The binder covered a mixed surface on the target, a DHHA1 domain-containing protein from a Marinimicrobia bacterium. The site combined the edge of a strand, hydrophobic side chains from helices and strands, and loops bearing charged residues. The binder was a helical minibinder of 75 residues.

Target sequence: MGNILSNLTFECDNELAWFIIDKSTLDECDSTPEEVGGLTDFVRTIRGVEVALMILDSGHDTCRINYRSKGKYIINGIAKTLGGGGHPLAAGAVLEGSMETVLPKVLNETKQSLQEQKYQSK

Starting binder: SDSEIAKKMIRKLYKLIKEVLEEIDPKDIPAVAEDFKEMFEEIKKLDLKSLSKDDMSNYKSIYIQIKILKKARVN

Computed backbone of the complex, before any changes:
Amino acid sequence: MGNILSNLTFECDNELAWFIIDKSTLDECDSTPEEVGGLTDFVRTIRGVEVALMILDSGHDTCRINYRSKGKYIINGIAKTLGGGGHPLAAGAVLEGSMETVLPKVLNETKQSLQEQKYQSK
Amino acid sequence: SDSEIAKKMIRKLYKLIKEVLEEIDPKDIPAVAEDFKEMFEEIKKLDLKSLSKDDMSNYKSIYIQIKILKKARVN
């Protein structure tokens, strides 16, 4: 089994910080997906970050997506496009698929939305 | 006791990580994550059996936070 990256990755001029939590990490901590939901709030606190995104492999070919925003960008529209929803600064979705399939889809939708919002704000 | 010491260390480290990351240049994150790991390792040596559910949750969260921070990739 490949160790899919748990690296924190910065994109969009460091305004987007995203990371992956795989099933093995949950098992190491004896944690449930619900118990790690606060990690996205934590990543949002990093200097320069405007949007934090967690992609969680919850098993059973299912990934959970969790967004937090500092306020510059709204993210509930992205979540709705992915089949979820929530508040403008805190939203999420659940997608069927492996991390390999889900990750590029979520990242592309996220980056596209942030680029569009940045253009429209000026 | 170990339990009381562990509780205080977990709460202090949890708060410290948040405060540091609010001010640090992201390129320095992997280096400070090593410092956080060293502090976390001292907590691991303690008897954690009597931690509250909230303190245990914070402990687990700190473990994962350090894991993702150590390999941060800044563009």

All structures and binding effects described here came from computation, and none were measured. Each mutant was built on the best design available at that point, called the baseline, and compared with it. Substitutions always refer to the binder, and target residues are identified as such.

## Mutant 1: I68→V and N75→V

In the I68→V, N75→V mutant, predicted recognition of the target was poorer than in the baseline. In helix 3, the smaller valine still touched target F19, but lost isoleucine's contact with target S6 and its backbone hydrogen bond to target L8. At the C-terminus, V75 kept a bond to the target F10 backbone and reached target T9 and E11. Binder I17 and L69 left target F42 as other residues moved in. Looser packing at 68 may have contributed, and the pair was dropped.

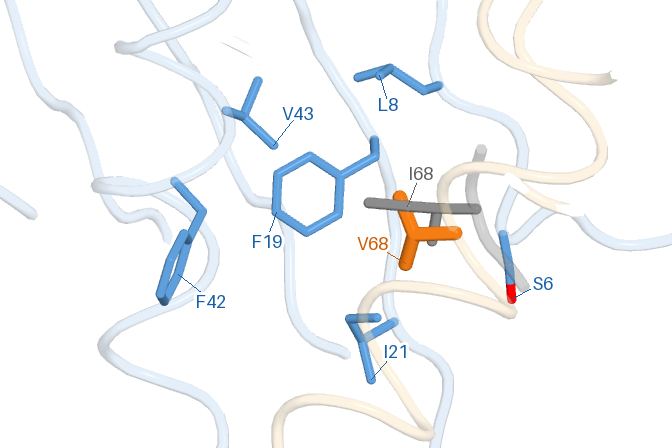
I68→V near target S6, L8 and F19, with the old side chain gray, the new one orange and target residues blue. Each close-up shows one of several predicted models, with close polar atoms joined by dashes; the text counts only contacts that most of the models share.

## Mutant 2: D25→A

D25→A kept predicted affinity at baseline. Aspartate and alanine in this loop both only grazed target R47, which suggested that the charge contributed little. Binder K71 lost contact with target N7 at no evident cost. The baseline stayed.

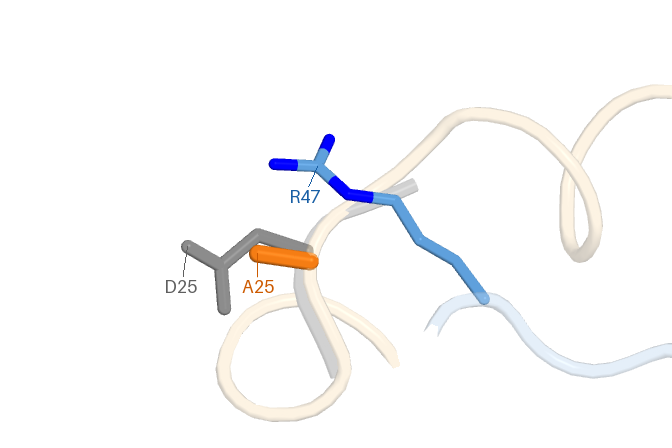
D25→A beside target R47.

## Mutant 3: E23→Q and L69→Q

With E23→Q and L69→Q, the baseline was roughly matched as a predicted binder. Position 23 in helix 1 still bonded to target R47 through its backbone, which needs no side-chain charge. Q69 in helix 3 gave up leucine's contact with target F42, but binder Y14 and K18 moved against that ring, perhaps compensating. Neither substitution was kept.

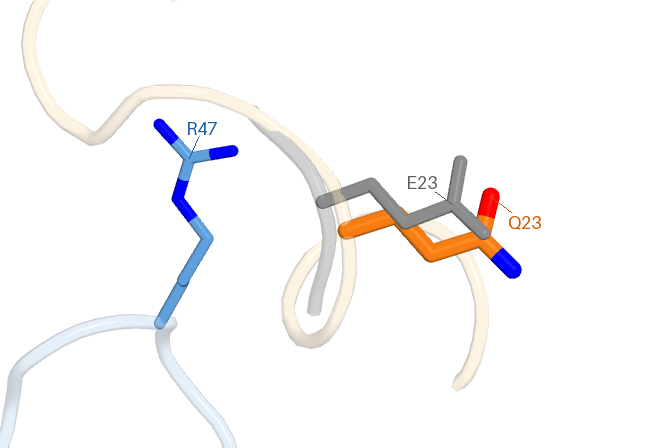
E23→Q beside target R47.

## Mutant 4: I17→P and L21→W

Following I17→P and L21→W, the binder was expected to bind far less tightly. Both helix 1 residues had rested on target F42, with L21 also touching target I46 and bonding to the target R47 backbone. The mutant could not be placed reliably on the target. Proline may have disrupted the helix, or tryptophan may have been too bulky. Both were discarded.

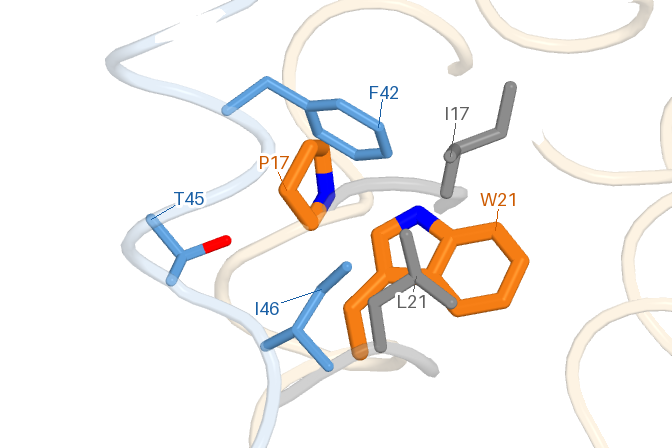
I17→P and L21→W near target F42, T45 and I46.

## Mutant 5: I68→Y

Carrying I68→Y, the binder was impaired in predicted binding. Tyrosine reached farther than isoleucine, adding target N7, I20 and I21 and a hydrogen bond to the I20 backbone. However, the backbone bond to target L8 disappeared, and binder L21, I29 and I64 lost target F42, F10 and T25, respectively. The ring probably won its contacts by disturbing the wider fit, and isoleucine stayed.

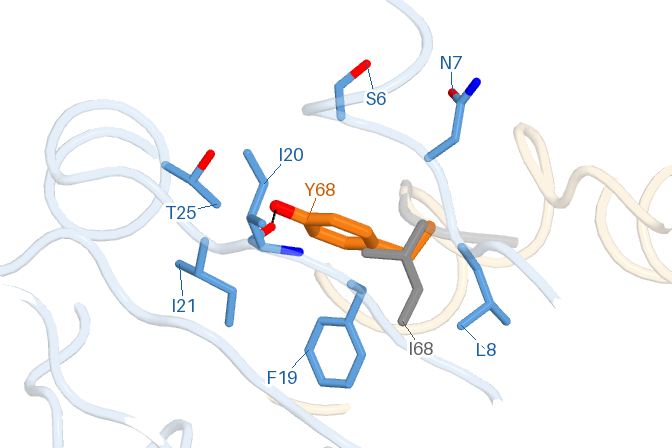
I68→Y among target S6, N7, F19, I20 and I21.

## Mutant 6: K60→D

In the K60→D mutant, modelled recognition was far poorer than in the baseline. This helix 3 lysine had lain against target C29 and donated a hydrogen bond to the target D30 backbone. Aspartate did neither and put a negative charge close to target E35. Repulsion and the lost bond likely explained the drop, and lysine was retained.

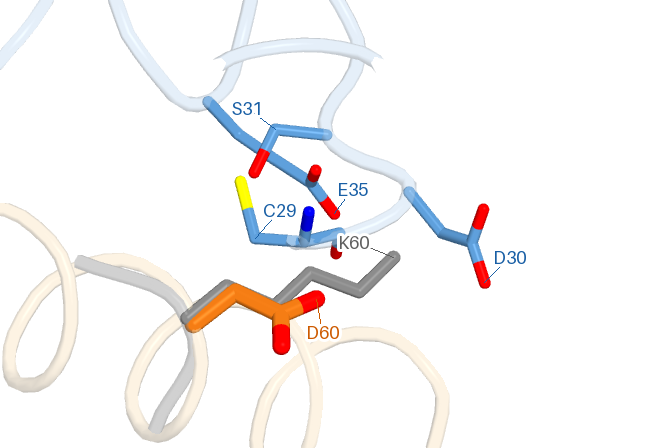
K60→D near target C29, D30 and E35.

## Mutant 7: I24→V and Y63→H

Together, I24→V and Y63→H raised predicted affinity above baseline. Loop position 24 remained at the fringe of target R47. In helix 3, histidine kept tyrosine's contact with target C29 but lost its hydrogen bond to target E28. Binder K60 gained packing against target D30, and K67 against target E28 and C29, while I64 left target T25. A smaller ring may have let the lysines settle closer, though neither substitution was tested alone. This mutant became the baseline.

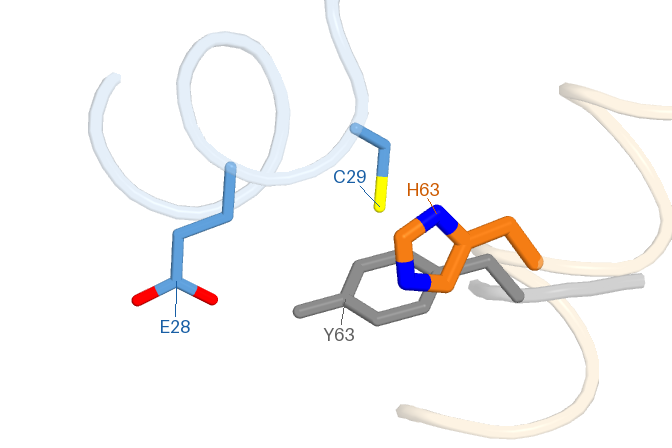
Y63→H beside target E28 and C29.

## Mutant 8: E22→Y and E23→W

Against E22→Y and E23→W, the baseline remained the better predicted binder. At the end of helix 1, tyrosine only skimmed target T45, where glutamate had made firm contact. W23 merely preserved the backbone bond to target R47, and a salt bridge that binder D25 made with R47 in this baseline was lost. The large rings apparently found no pocket to fill and were not kept.

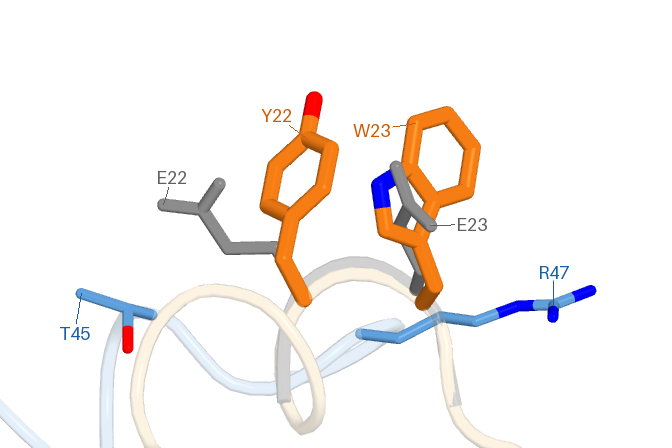
E22→Y and E23→W near target T45 and R47.

## Mutant 9: N75→Q

Following N75→Q, the binder was expected to bind about as tightly as the baseline. The terminal asparagine had only brushed target F10, whereas the longer glutamine reached target E11. The salt bridge from binder D25 to target R47 disappeared again. These changes were either minor or cancelled out, and the baseline stayed.

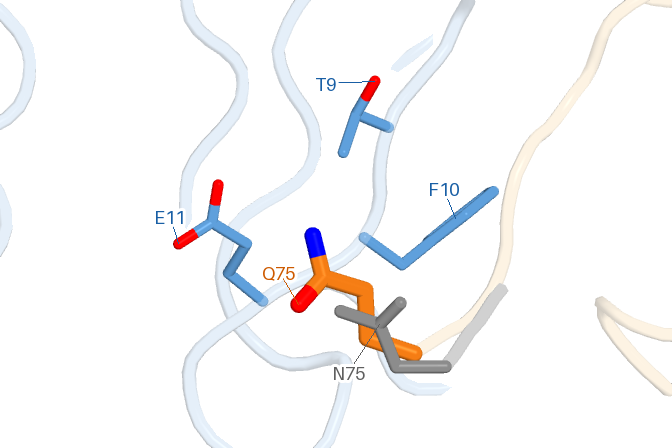
N75→Q beside target T9, F10 and E11.

## Mutant 10: K60→Q and Q65→H

Carrying K60→Q and Q65→H, the binder was severely impaired in predicted binding. Q60 kept the hydrogen bond to the target D30 backbone, but could not form the salt bridge that lysine made with target E35 in this baseline. Farther along helix 3, H65 added target L39 to its F42 contact, while binder L69 lost that ring. Together with K60→D, this pointed to a need for positive charge at 60, although histidine may have shared the blame. The pair was dropped.

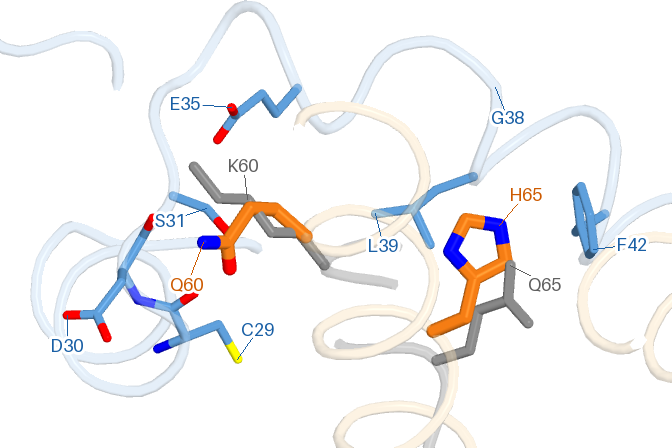
K60→Q and Q65→H near target D30, E35, L39 and F42.

## Mutant 11: L21→V

In the L21→V mutant, predicted recognition was greatly improved over the baseline. Valine preserved leucine's contacts with target F42 and I46 and the backbone bond to target R47. The gains appeared in helix 3, where binder I64 met target I21 and T25, and I68 met target L39. The shorter side chain plausibly let the whole binder seat more snugly, outweighing the loss of binder D25's salt bridge. This became the baseline.

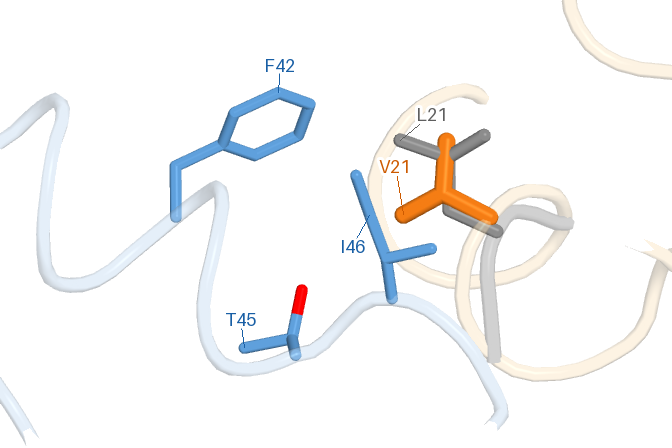
L21→V near target F42, T45 and I46.

## Mutant 12: E22→R and E23→P

The combination of E22→R and E23→P lowered predicted affinity. R22 exchanged packing on target T45 for a backbone bond to target R47, while P23 and neighbouring V21 lost their bonds to that residue. Binder I64 also left target I21 and T25. Proline lacks an amide hydrogen and may have distorted the end of helix 1, a cost that new contacts along the target strand did not repay. Neither substitution was kept.

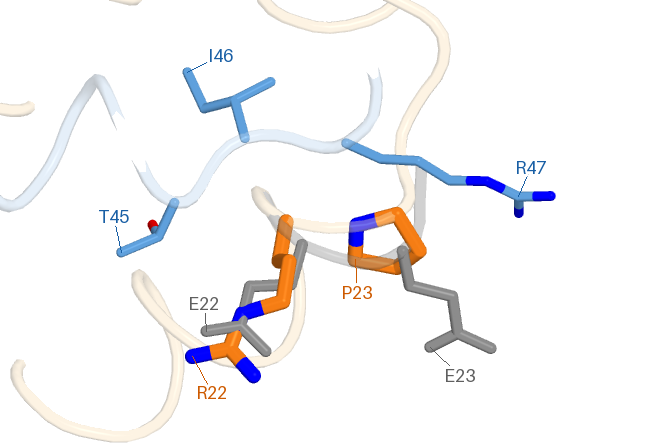
E22→R and E23→P near target T45, I46 and R47.

## Mutant 13: I17→V and V24→E

With I17→V and V24→E, the mutant fell short of the baseline in computed binding. V17 still touched target F42, and position 24 remained marginal to target R47, with no salt bridge from the new glutamate. The contacts did not explain the decline, and the baseline stayed.

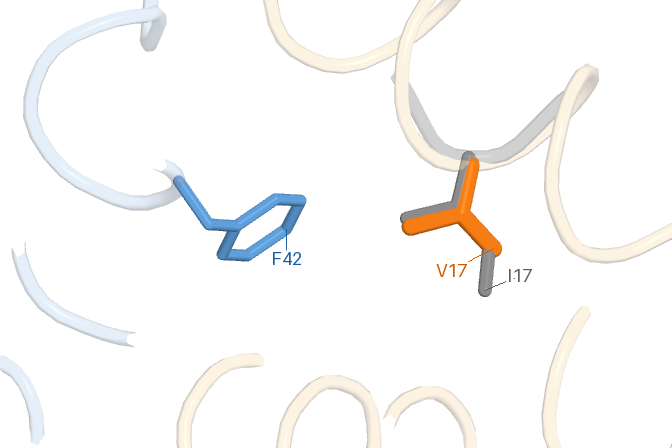
I17→V beside target F42.

## Mutant 14: I17→K and A72→N

Following I17→K and A72→N, the binder was expected to bind far less tightly. I17 had lain against target F42, and A72, in the C-terminal loop, against target L8. No dependable arrangement of the complex emerged for the mutant. Placing charged or polar groups at these hydrophobic contacts was a likely cause, but their effects could not be separated. Both were discarded.

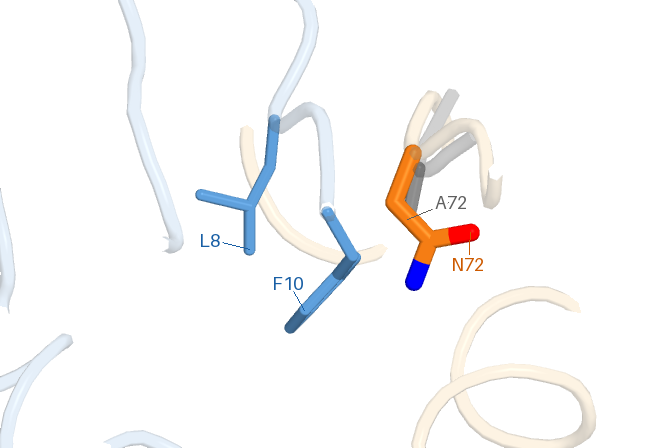
A72→N near target L8 and F10.

## Mutant 15: P26→F

Carrying P26→F, the binder was impaired in predicted binding. At the start of helix 2, phenylalanine kept proline's contact with target F10 and extended to target N14. Binder V74 lost F10, although N75 gained target T9. The ring may have crowded the tail, and proline may also have suited the helix's first turn better. Proline stayed.

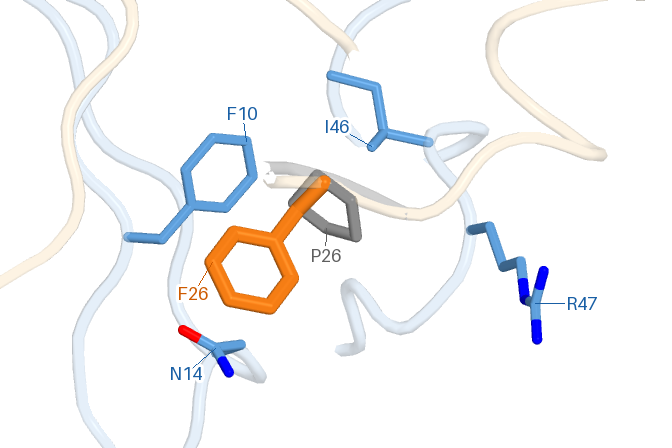
P26→F near target F10, N14 and I46.

## Mutant 16: Q65→K and K71→T

In the Q65→K, K71→T mutant, predicted recognition was improved over the baseline. K65 touched target L39 as well as F42, presumably through its long aliphatic stem. At the end of helix 3, T71 added target S6 to the N7 contact, and binder K67 gained target T25. H65 had also reached L39 in a mutant that fared poorly, so that contact alone did not guarantee a gain. Both substitutions were kept, with the credit unresolved.

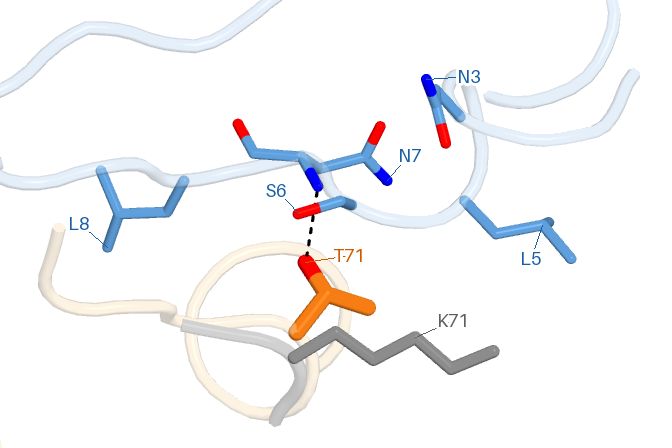
K71→T near target S6, N7 and L8.

## The resulting design

The best design overall carried L21→V, I24→V, Y63→H, Q65→K and K71→T. It was predicted to bind far better than the starting binder, with a confidently modelled interface.

Final binder: SDSEIAKKMIRKLYKLIKEVVEEVDPKDIPAVAEDFKEMFEEIKKLDLKSLSKDDMSNYKSIHIKIKILKTARVN

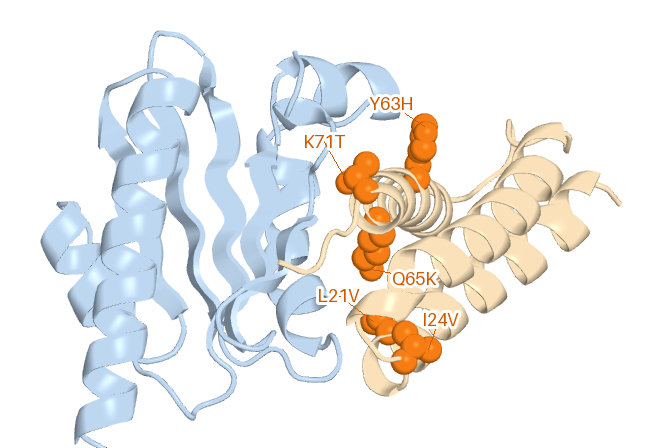
The whole final complex, with the target pale blue, the binder pale orange and side chains that differ from the start as orange spheres.

## What the target wanted from a binder

The predictions favored modestly sized hydrophobic side chains over target F42 and I46, with isoleucine at binder position 17 and especially valine at 21. Binder I64 covered target I21, T25, C29 and L39. At target F19, binder I68 did better than tyrosine, and at target F10, P26 did better than phenylalanine.

The acidic patch favored positive charge. Binder K60 formed salt bridges with target D30 and E35, and K67 with target E28. H63, K65 and T71 belonged to favorable pairs, but their individual value remained unknown. Backbone hydrogen bonds tied binder 21 and 23 to target R47, and the tail at 73 and 75 to the target strand at L8 and F10. Binder positions 25, 69 and 75 tolerated some change.

The predictions argued against an acidic residue at 60 and against adding bulky aromatics at 26 or 68. Less directly, because these came in pairs, they disfavored losing the charge at 60, placing prolines or large rings in helix 1, and putting polar replacements at 17 and 72.